Target, an AB hydrolase-1 domain-containing protein from Eubacteriales: MRNKQVIILVHGFNKNQSDMFTLKMHLIKLGYHCLTVNLPTRFGSLNDCTSVMKTQLEKLLSGVGYQKIHFVGHSMGGLIIRNYLANNSLPGLGRCVFISCPSKGSSLADKFCKLFPFITKILKSLNDLRVNALEIPNPKNTTNLEIGVIAGNKSNLLLGVFLKKENDGRVEVDSTKIETMTDFIIKPYGHKEIHYQPDTASLVDDFLLTGKFNSMR

Starting binder, a nanobody (VHH): QVQLVETGGGLVQAGGSLRLSCAASGNISNIVVMGWFRQAPGKQRELVAAIISNGDTEYADSVKGRFTISRDNTKGSVYLQMNSLKPEDTAVYYCAALDLDGAGGLDLYWGRGTQVTVSS

A model of the two together, with the target as the first chain:
């Protein structure tokens, strides 16, 4: 079942591919072939990151035999995946799982832009992450892409004090939701820890296999 | 991970000067912005001046030409020279630092604040 299935793991804002290594290890133990990308999420815009990912995927997938290519993104990584799929056709596209992804934008990014109006000249992605700043089109070559959304609700980070609604210390639960999502689950984890948890990896596997989360996890 | 300590506040006559200092300690190598905010009684905390890691500075319109921000990147210290002070400059002044490589990956730290009082 999992043989010939590739998972592309996409890290979030101000991180690199190593932030995905724990999730990668869990998924490899489950039998997946996992690849990571390394994207300029500190100083690059959403479009900058998408362009770099396109180039890396062309190289990573060259000569790789696969039946399905799945995407799993953490935080901003989910937005990069959506932006990539809106602008590029990919043969064998499988399912997507977005973990703590600010799909509707981040009220925290709004707060920063108000405190430091100039900051988007340096941290370009903060402009992309503002509430209602982006409208990412549906993926180009599929009308039935199955998207699983995993949200955290443990506000255990310093900046979480600026968030009024249920959140993980960075991203509000409601902001993770996508109208066309196939399934949704909340886990009692913070933003920085959620993708490191073994049961998160199990939820990813359940969704990639069946299109549903196992709520007993 | 980053601690900020302000000094230099006090009481001064209108037209006078003060120099605020903010000492940063901890892991300071990845601070991208440092700055000063102020909060007068009954008002919202507002940006006064900021300095970016590339040396660029930003000022509130109300302080341009009177206040100067500077930074010692090697010590993580930031300074606010306040000249031609007015009674409306009376506030608690807070040092702030925006850090890129802390535990949160983007963290905002505040000092405890220092009182500046400008008498007429």

Every structure and binding outcome here was computed, and none was measured. Residues are numbered sequentially along each chain, not by an antibody scheme.

The site combined a hydrophobic patch, including target Phe112, Leu115, Phe116, Phe118, Ile119 and Ile122, with loops bearing Asn14, Arg42, Arg170 and Lys192. The binder covered the patch with all three CDR loops and framework Phe37. Its CDR3 also reached the target's polar groups through backbone hydrogen bonds and a salt bridge.

Each design made replacements in the baseline, the best binder up to that point.

## Design 1: G104Q+D107S

Predicted binding with G104Q+D107S worsened. Binder Gln104 gained a backbone hydrogen bond to target Arg170, but Ser107 gave up the salt bridge that Asp107 had made with that arginine. The charge pair may have been worth more, although neither replacement was tested alone.

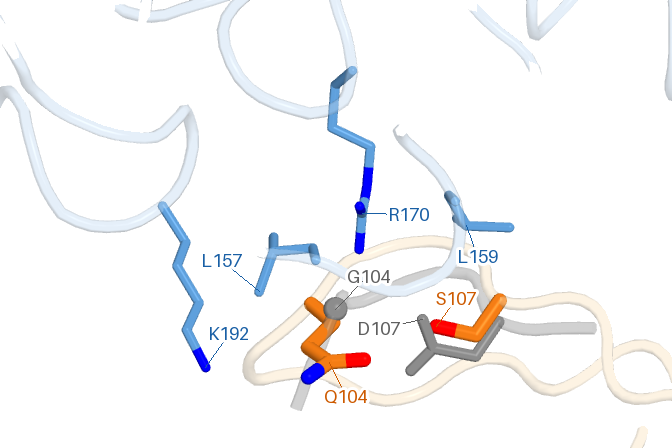
G104Q+D107S near target Arg170 and Lys192, with old side chains in gray, new ones in orange and target residues in blue. Throughout, dashed lines are the polar contacts of just the one model drawn; a bond that most other predictions lack is treated as absent in the text.

## Design 2: A103D

What A103D produced was essentially unaltered binding in the model. Binder residue 103 traded a backbone hydrogen bond to target Lys192 for a salt bridge with it, apparently an even exchange. The baseline stayed as it was.

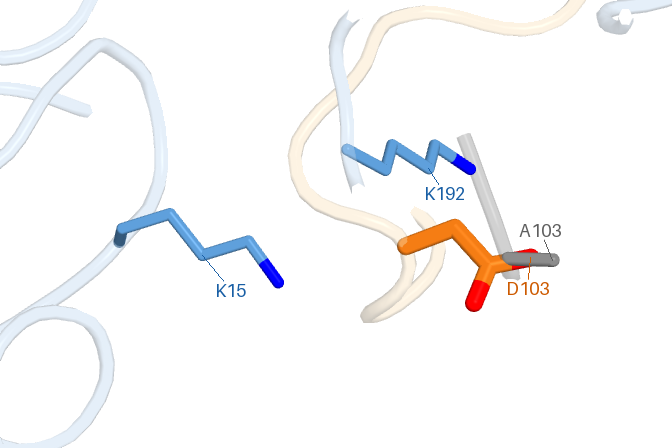
A103D with target Lys15 and Lys192.

## Design 3: L100E

Checked in silico, L100E looked like a severe downgrade. Binder Leu100 had rested against target Arg42, Phe43 and Leu123, whereas the glutamate design could not be placed reliably. Burying a carboxylate among nonpolar groups probably cost more than the arginine could repay.

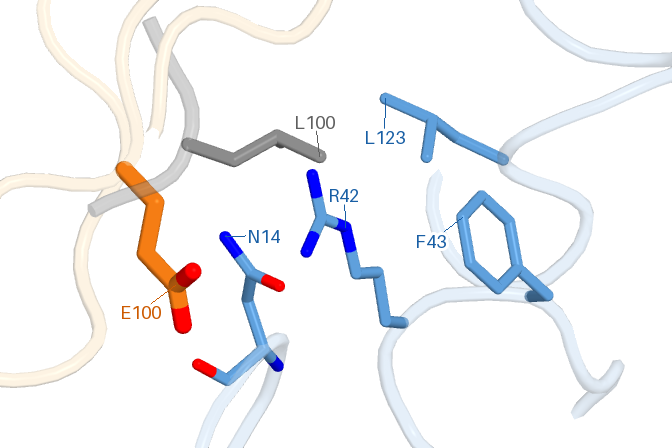
L100E with target Asn14, Arg42, Phe43 and Leu123.

## Design 4: D99N

With D99N, binding to the target rose, per the model. Neither Asp99 nor Asn99 held a stable target contact. Elsewhere, binder Val33 now reached target Ile119, binder Ala50 met target Phe116, and binder Asp56 formed a salt bridge with target Lys121. Removing the charge may have let CDR3, and with it the binder, settle differently. D99N entered the baseline.

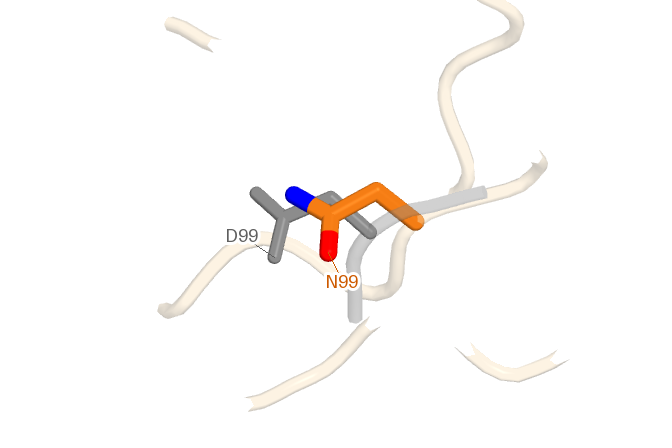
D99N, with no target residue near enough to draw.

## Design 5: I52L+L100V

Computed binding with I52L+L100V worsened. Binder Leu52 kept target Phe118 and Ile122 but lost Lys121, while Val100 kept target Asn14 and Leu123 but lost Phe13, Arg42 and Phe43. Binder Asn30 gained a hydrogen bond to target Arg42. Valine seemed too short for its pocket, though this design could not separate the two effects.

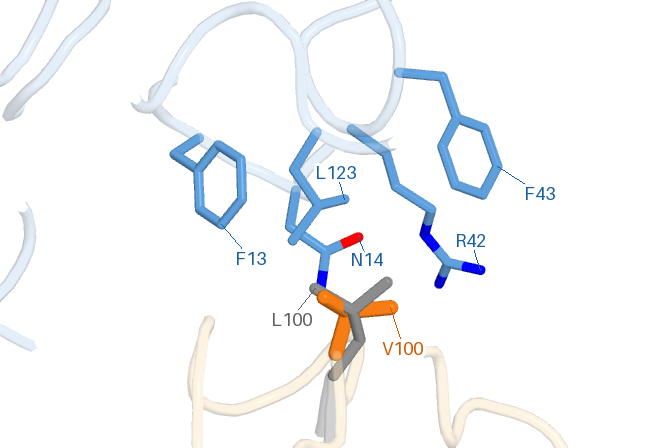
L100V with target Phe13, Asn14, Arg42, Phe43 and Leu123.

## Design 6: S53K+E58T

What S53K+E58T produced was much weaker predicted binding. Binder Lys53 lost the serine's faint contact with target Ile122, and Thr58 lay against target Phe118 as glutamate had. Binder Asn30 again bonded to target Arg42. These small changes did not explain so large a loss.

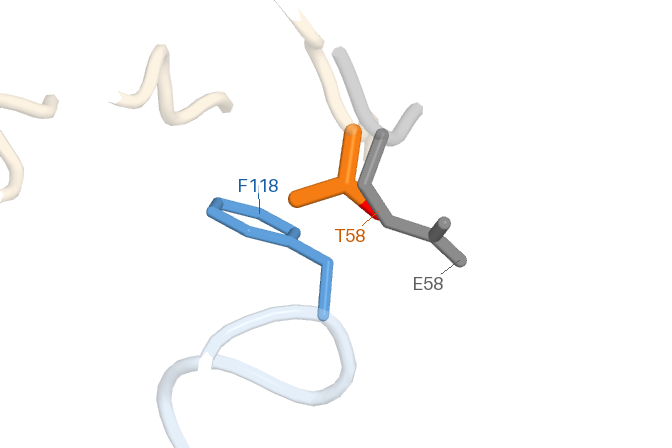
E58T with target Phe118.

## Design 7: S53P+D107G

In silico, S53P+D107G looked like a major downgrade. Neither new residue engaged the target, so the salt bridge to target Arg170 disappeared. So did the contacts of binder Ala50 and Asp56 with target Phe116 and Lys121, respectively. Besides the lost charge, rigid proline or flexible glycine could have reshaped a loop.

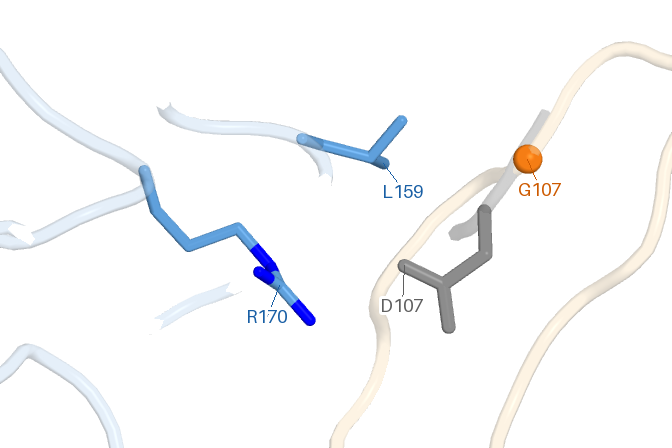
D107G with target Leu159 and Arg170.

## Design 8: I52L

When I52L was tried alone, modelled binding rose. Binder Leu52 retained target Phe118 and Ile122 and exchanged Lys121 for Ile119, suggesting that leucine's branching fitted the hydrophobic patch better. I52L joined D99N in the baseline. The result also implicated L100V as the harmful half of design 5.

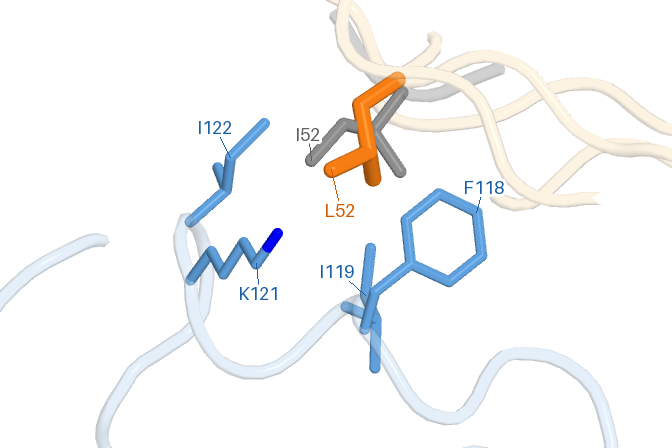
I52L with target Phe118, Ile119, Lys121 and Ile122.

## Design 9: G35E+L108R

Predicted binding with G35E+L108R worsened sharply. Binder Gly35 had grazed target Phe116, and binder Leu108 had leaned on target Leu115. Afterwards no dependable bound arrangement emerged. Both replacements put a charge beside the hydrophobic patch, and either could have been responsible.

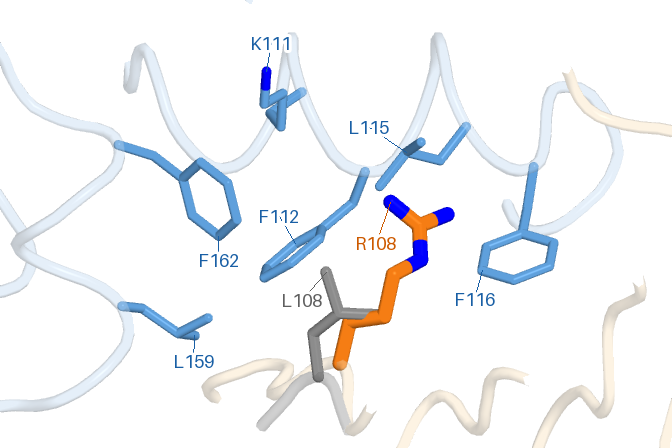
L108R laid onto the earlier design's pose, near target Phe112, Leu115, Phe116 and Leu159.

## Design 10: L108P

What L108P produced was far weaker computed binding. With binder Leu108 no longer there to cover target Leu115, the complex could not be modelled with confidence. Proline has less reach than leucine and constrains the backbone, so both packing and loop shape may have suffered.

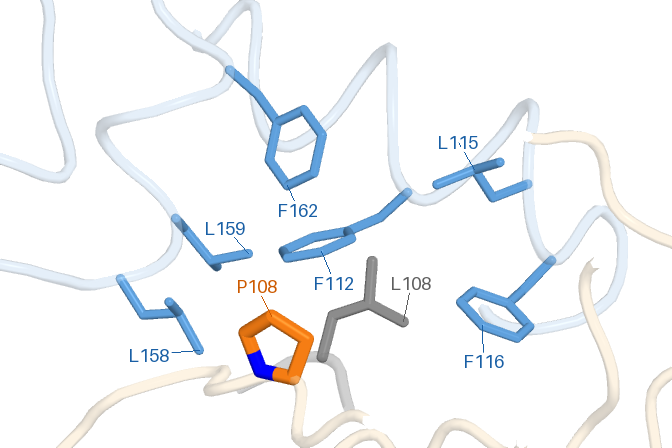
L108P with target Phe112, Leu115, Phe116 and Leu159.

## Design 11: G102E

Checked in silico, G102E looked like a downgrade. Binder Gly102 had no lasting contact, and Glu102 only brushed target Lys15. Binder Leu47 gained contact with target Phe118, but binder Gly105 lost its backbone hydrogen bond to target Asn14. Gly102 perhaps allowed a turn that positioned its neighbours.

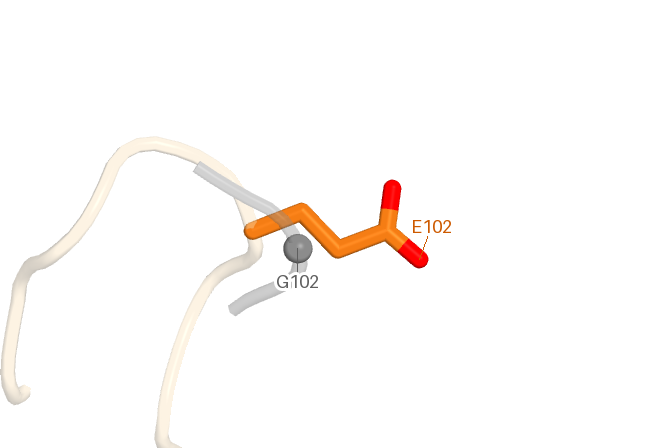
G102E, with no target residue within drawing range.

## Design 12: L108F

With L108F, binding dropped steeply, per the model. Binder Phe108 touched target Phe112 and Phe116 as well as leucine's partner, Leu115, so the contacts alone did not account for the loss. Together with the arginine and proline designs, this suggested that leucine's particular shape mattered, beyond its hydrophobicity.

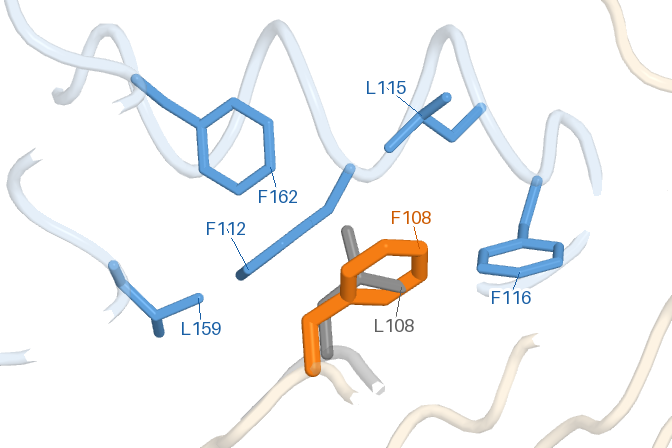
L108F with target Phe112, Leu115 and Phe116.

## Design 13: G104K

Expected binding with G104K worsened. Binder Gly104 had skimmed target Phe13, Asn14 and Lys15, whereas Lys104 made backbone hydrogen bonds to target Arg170 and Lys192. Binder Gly102 and Ala103 gained backbone bonds too. However, binder Leu100 left target Phe43 and Leu123, and binder Leu52 left target Ile119. The loop apparently shifted, gaining polar contacts at the expense of more valuable packing.

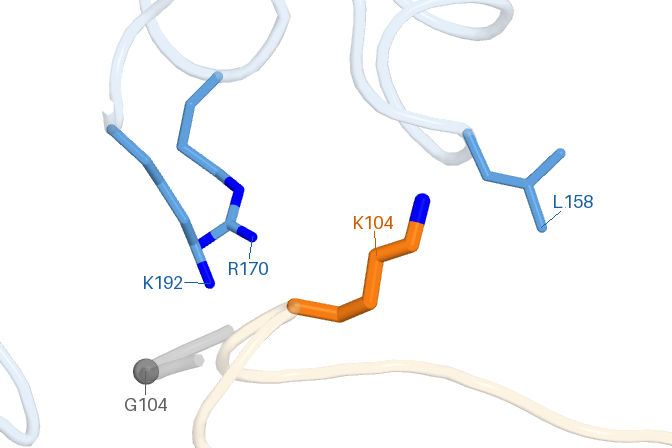
G104K near target Leu158, Arg170 and Lys192, with the old binder laid onto the new pose.

## Design 14: V32Y

What V32Y produced was much weaker modelled binding. Binder Tyr32 met target Ile122 instead of Ile119. Binder Val33 and Leu52 also lost target Ile119, and binder Asn54 lost target Ile122, although binder Leu108 gained target Phe112 and Phe116. The bulky ring probably wedged CDR1 and CDR2 away from the patch.

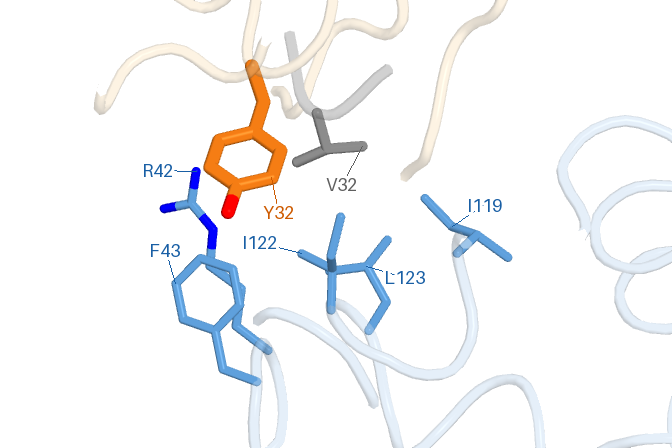
V32Y with target Ile119, Ile122 and Leu123.

## Design 15: G105Q

In silico, G105Q looked like a large downgrade. Binder Gly105 had made a backbone hydrogen bond to target Asn14, while Gln105 lay against target Arg170 and Lys192. Binder Leu100 again lost target Phe43 and Leu123, suggesting that a side chain here displaced the loop.

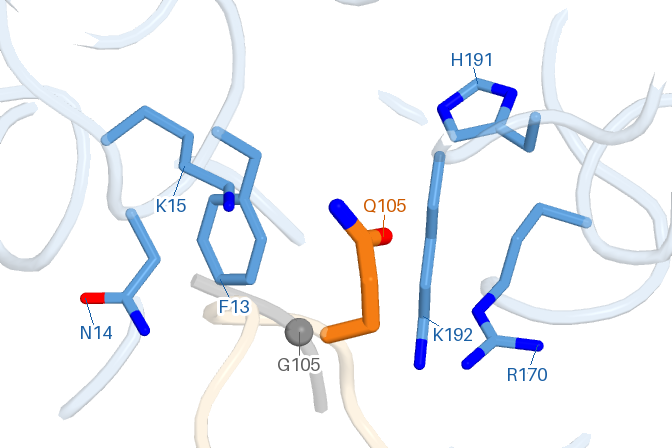
G105Q with target Asn14, Arg170 and Lys192.

## Design 16: L100H

When L100H was tried, predicted binding dropped heavily. Binder His100 hydrogen-bonded to target Asn14 and still touched Arg42, but lost leucine's contacts with target Phe13, Phe43 and Leu123. Binder Leu52 also lost target Ile119. Like glutamate and valine, histidine seemed unable to fill this pocket with enough nonpolar surface.

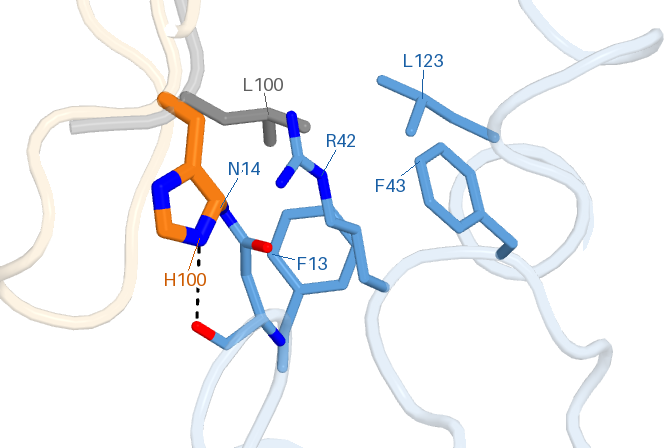
L100H with target Phe13, Asn14, Arg42, Phe43 and Leu123.

## Design 17: M34V+A103D

Computed binding with M34V+A103D improved. Binder residue 34 made no consistent target contact before or after. Binder Asp103 replaced alanine's backbone hydrogen bond to target Lys15 with both a backbone bond and a salt bridge to target Lys192, while binder Asp101 moved its salt bridge from that lysine to target Arg42. Binder Leu100 added a backbone bond to target Asn14 and binder Leu47 reached target Phe118, though binder Leu52 lost target Ile119.

Giving each aspartate its own basic partner plausibly helped. Yet A103D alone had been neutral on the starting binder, so neither replacement could be credited separately. Both were carried forward.

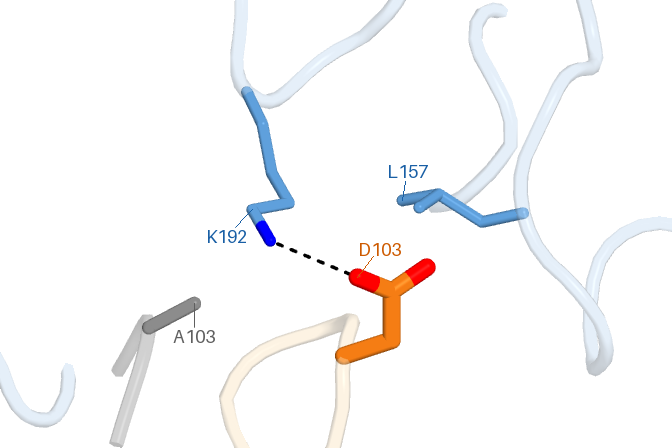
A103D near target Leu157 and Lys192, with the old binder laid onto the new pose.

## Design 18: V33I+D103E

What V33I+D103E produced was weaker predicted binding. Binder Ile33 added target Phe118 to its contacts, and Glu103 paired with target Lys15 instead of Lys192. Binder Asp101 returned from target Arg42 to Lys192, while binder Asn30 and Leu100 lost their hydrogen bonds to target Arg42 and Asn14, respectively. The longer acid may have disturbed this network, but an effect of V33I could not be excluded.

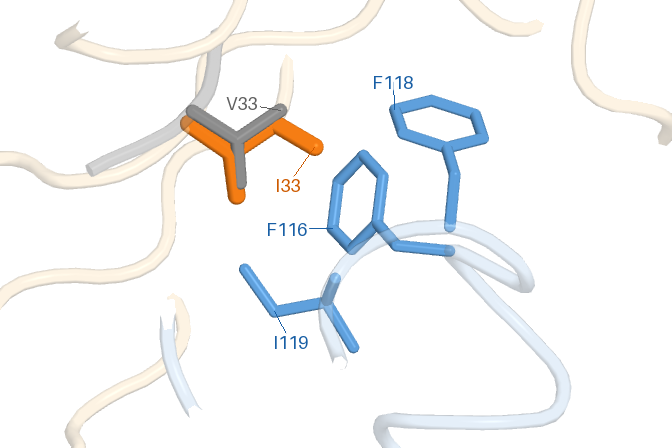
V33I with target Phe116, Phe118 and Ile119.

## What the predictions favored

Design 17 was the overall best. It carried M34V+I52L+D99N+A103D and was predicted to bind far better than the start, with a confidently modelled interface.

Final sequence: QVQLVETGGGLVQAGGSLRLSCAASGNISNIVVVGWFRQAPGKQRELVAAILSNGDTEYADSVKGRFTISRDNTKGSVYLQMNSLKPEDTAVYYCAALNLDGDGGLDLYWGRGTQVTVSS

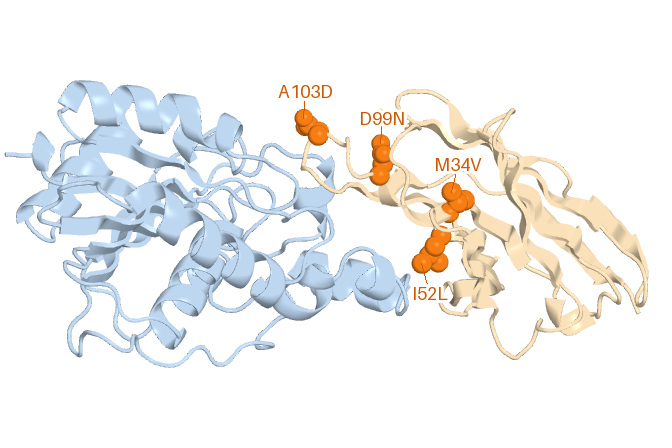
The final complex, with the target in pale blue, the binder in pale orange and side chains that differ from the start as orange spheres.

The predictions favored close-fitting nonpolar side chains over the target's hydrophobic surface, supplied by binder Val33, Phe37, Leu47, Ala50, Leu52, Leu98 and Leu106. Shape mattered: leucine outperformed isoleucine at binder position 52 and every alternative tried at 100 and 108.

Around that core, they favored acids facing the target's basic residues. Binder Asp56 and Glu58 paired with target Lys121, and binder Asp101, Asp103 and Asp107 with target Arg42, Lys192 and Arg170, respectively. At binder position 99, which had no such partner, neutral asparagine was preferred to aspartate.

They disfavored charges in the hydrophobic core, a bulky ring at binder position 32, designs that removed binder Asp107, and the long side chains tried in place of binder Gly102, Gly104 and Gly105. Extra hydrogen bonds never made up for pulling binder Leu100 away from its hydrophobic partners.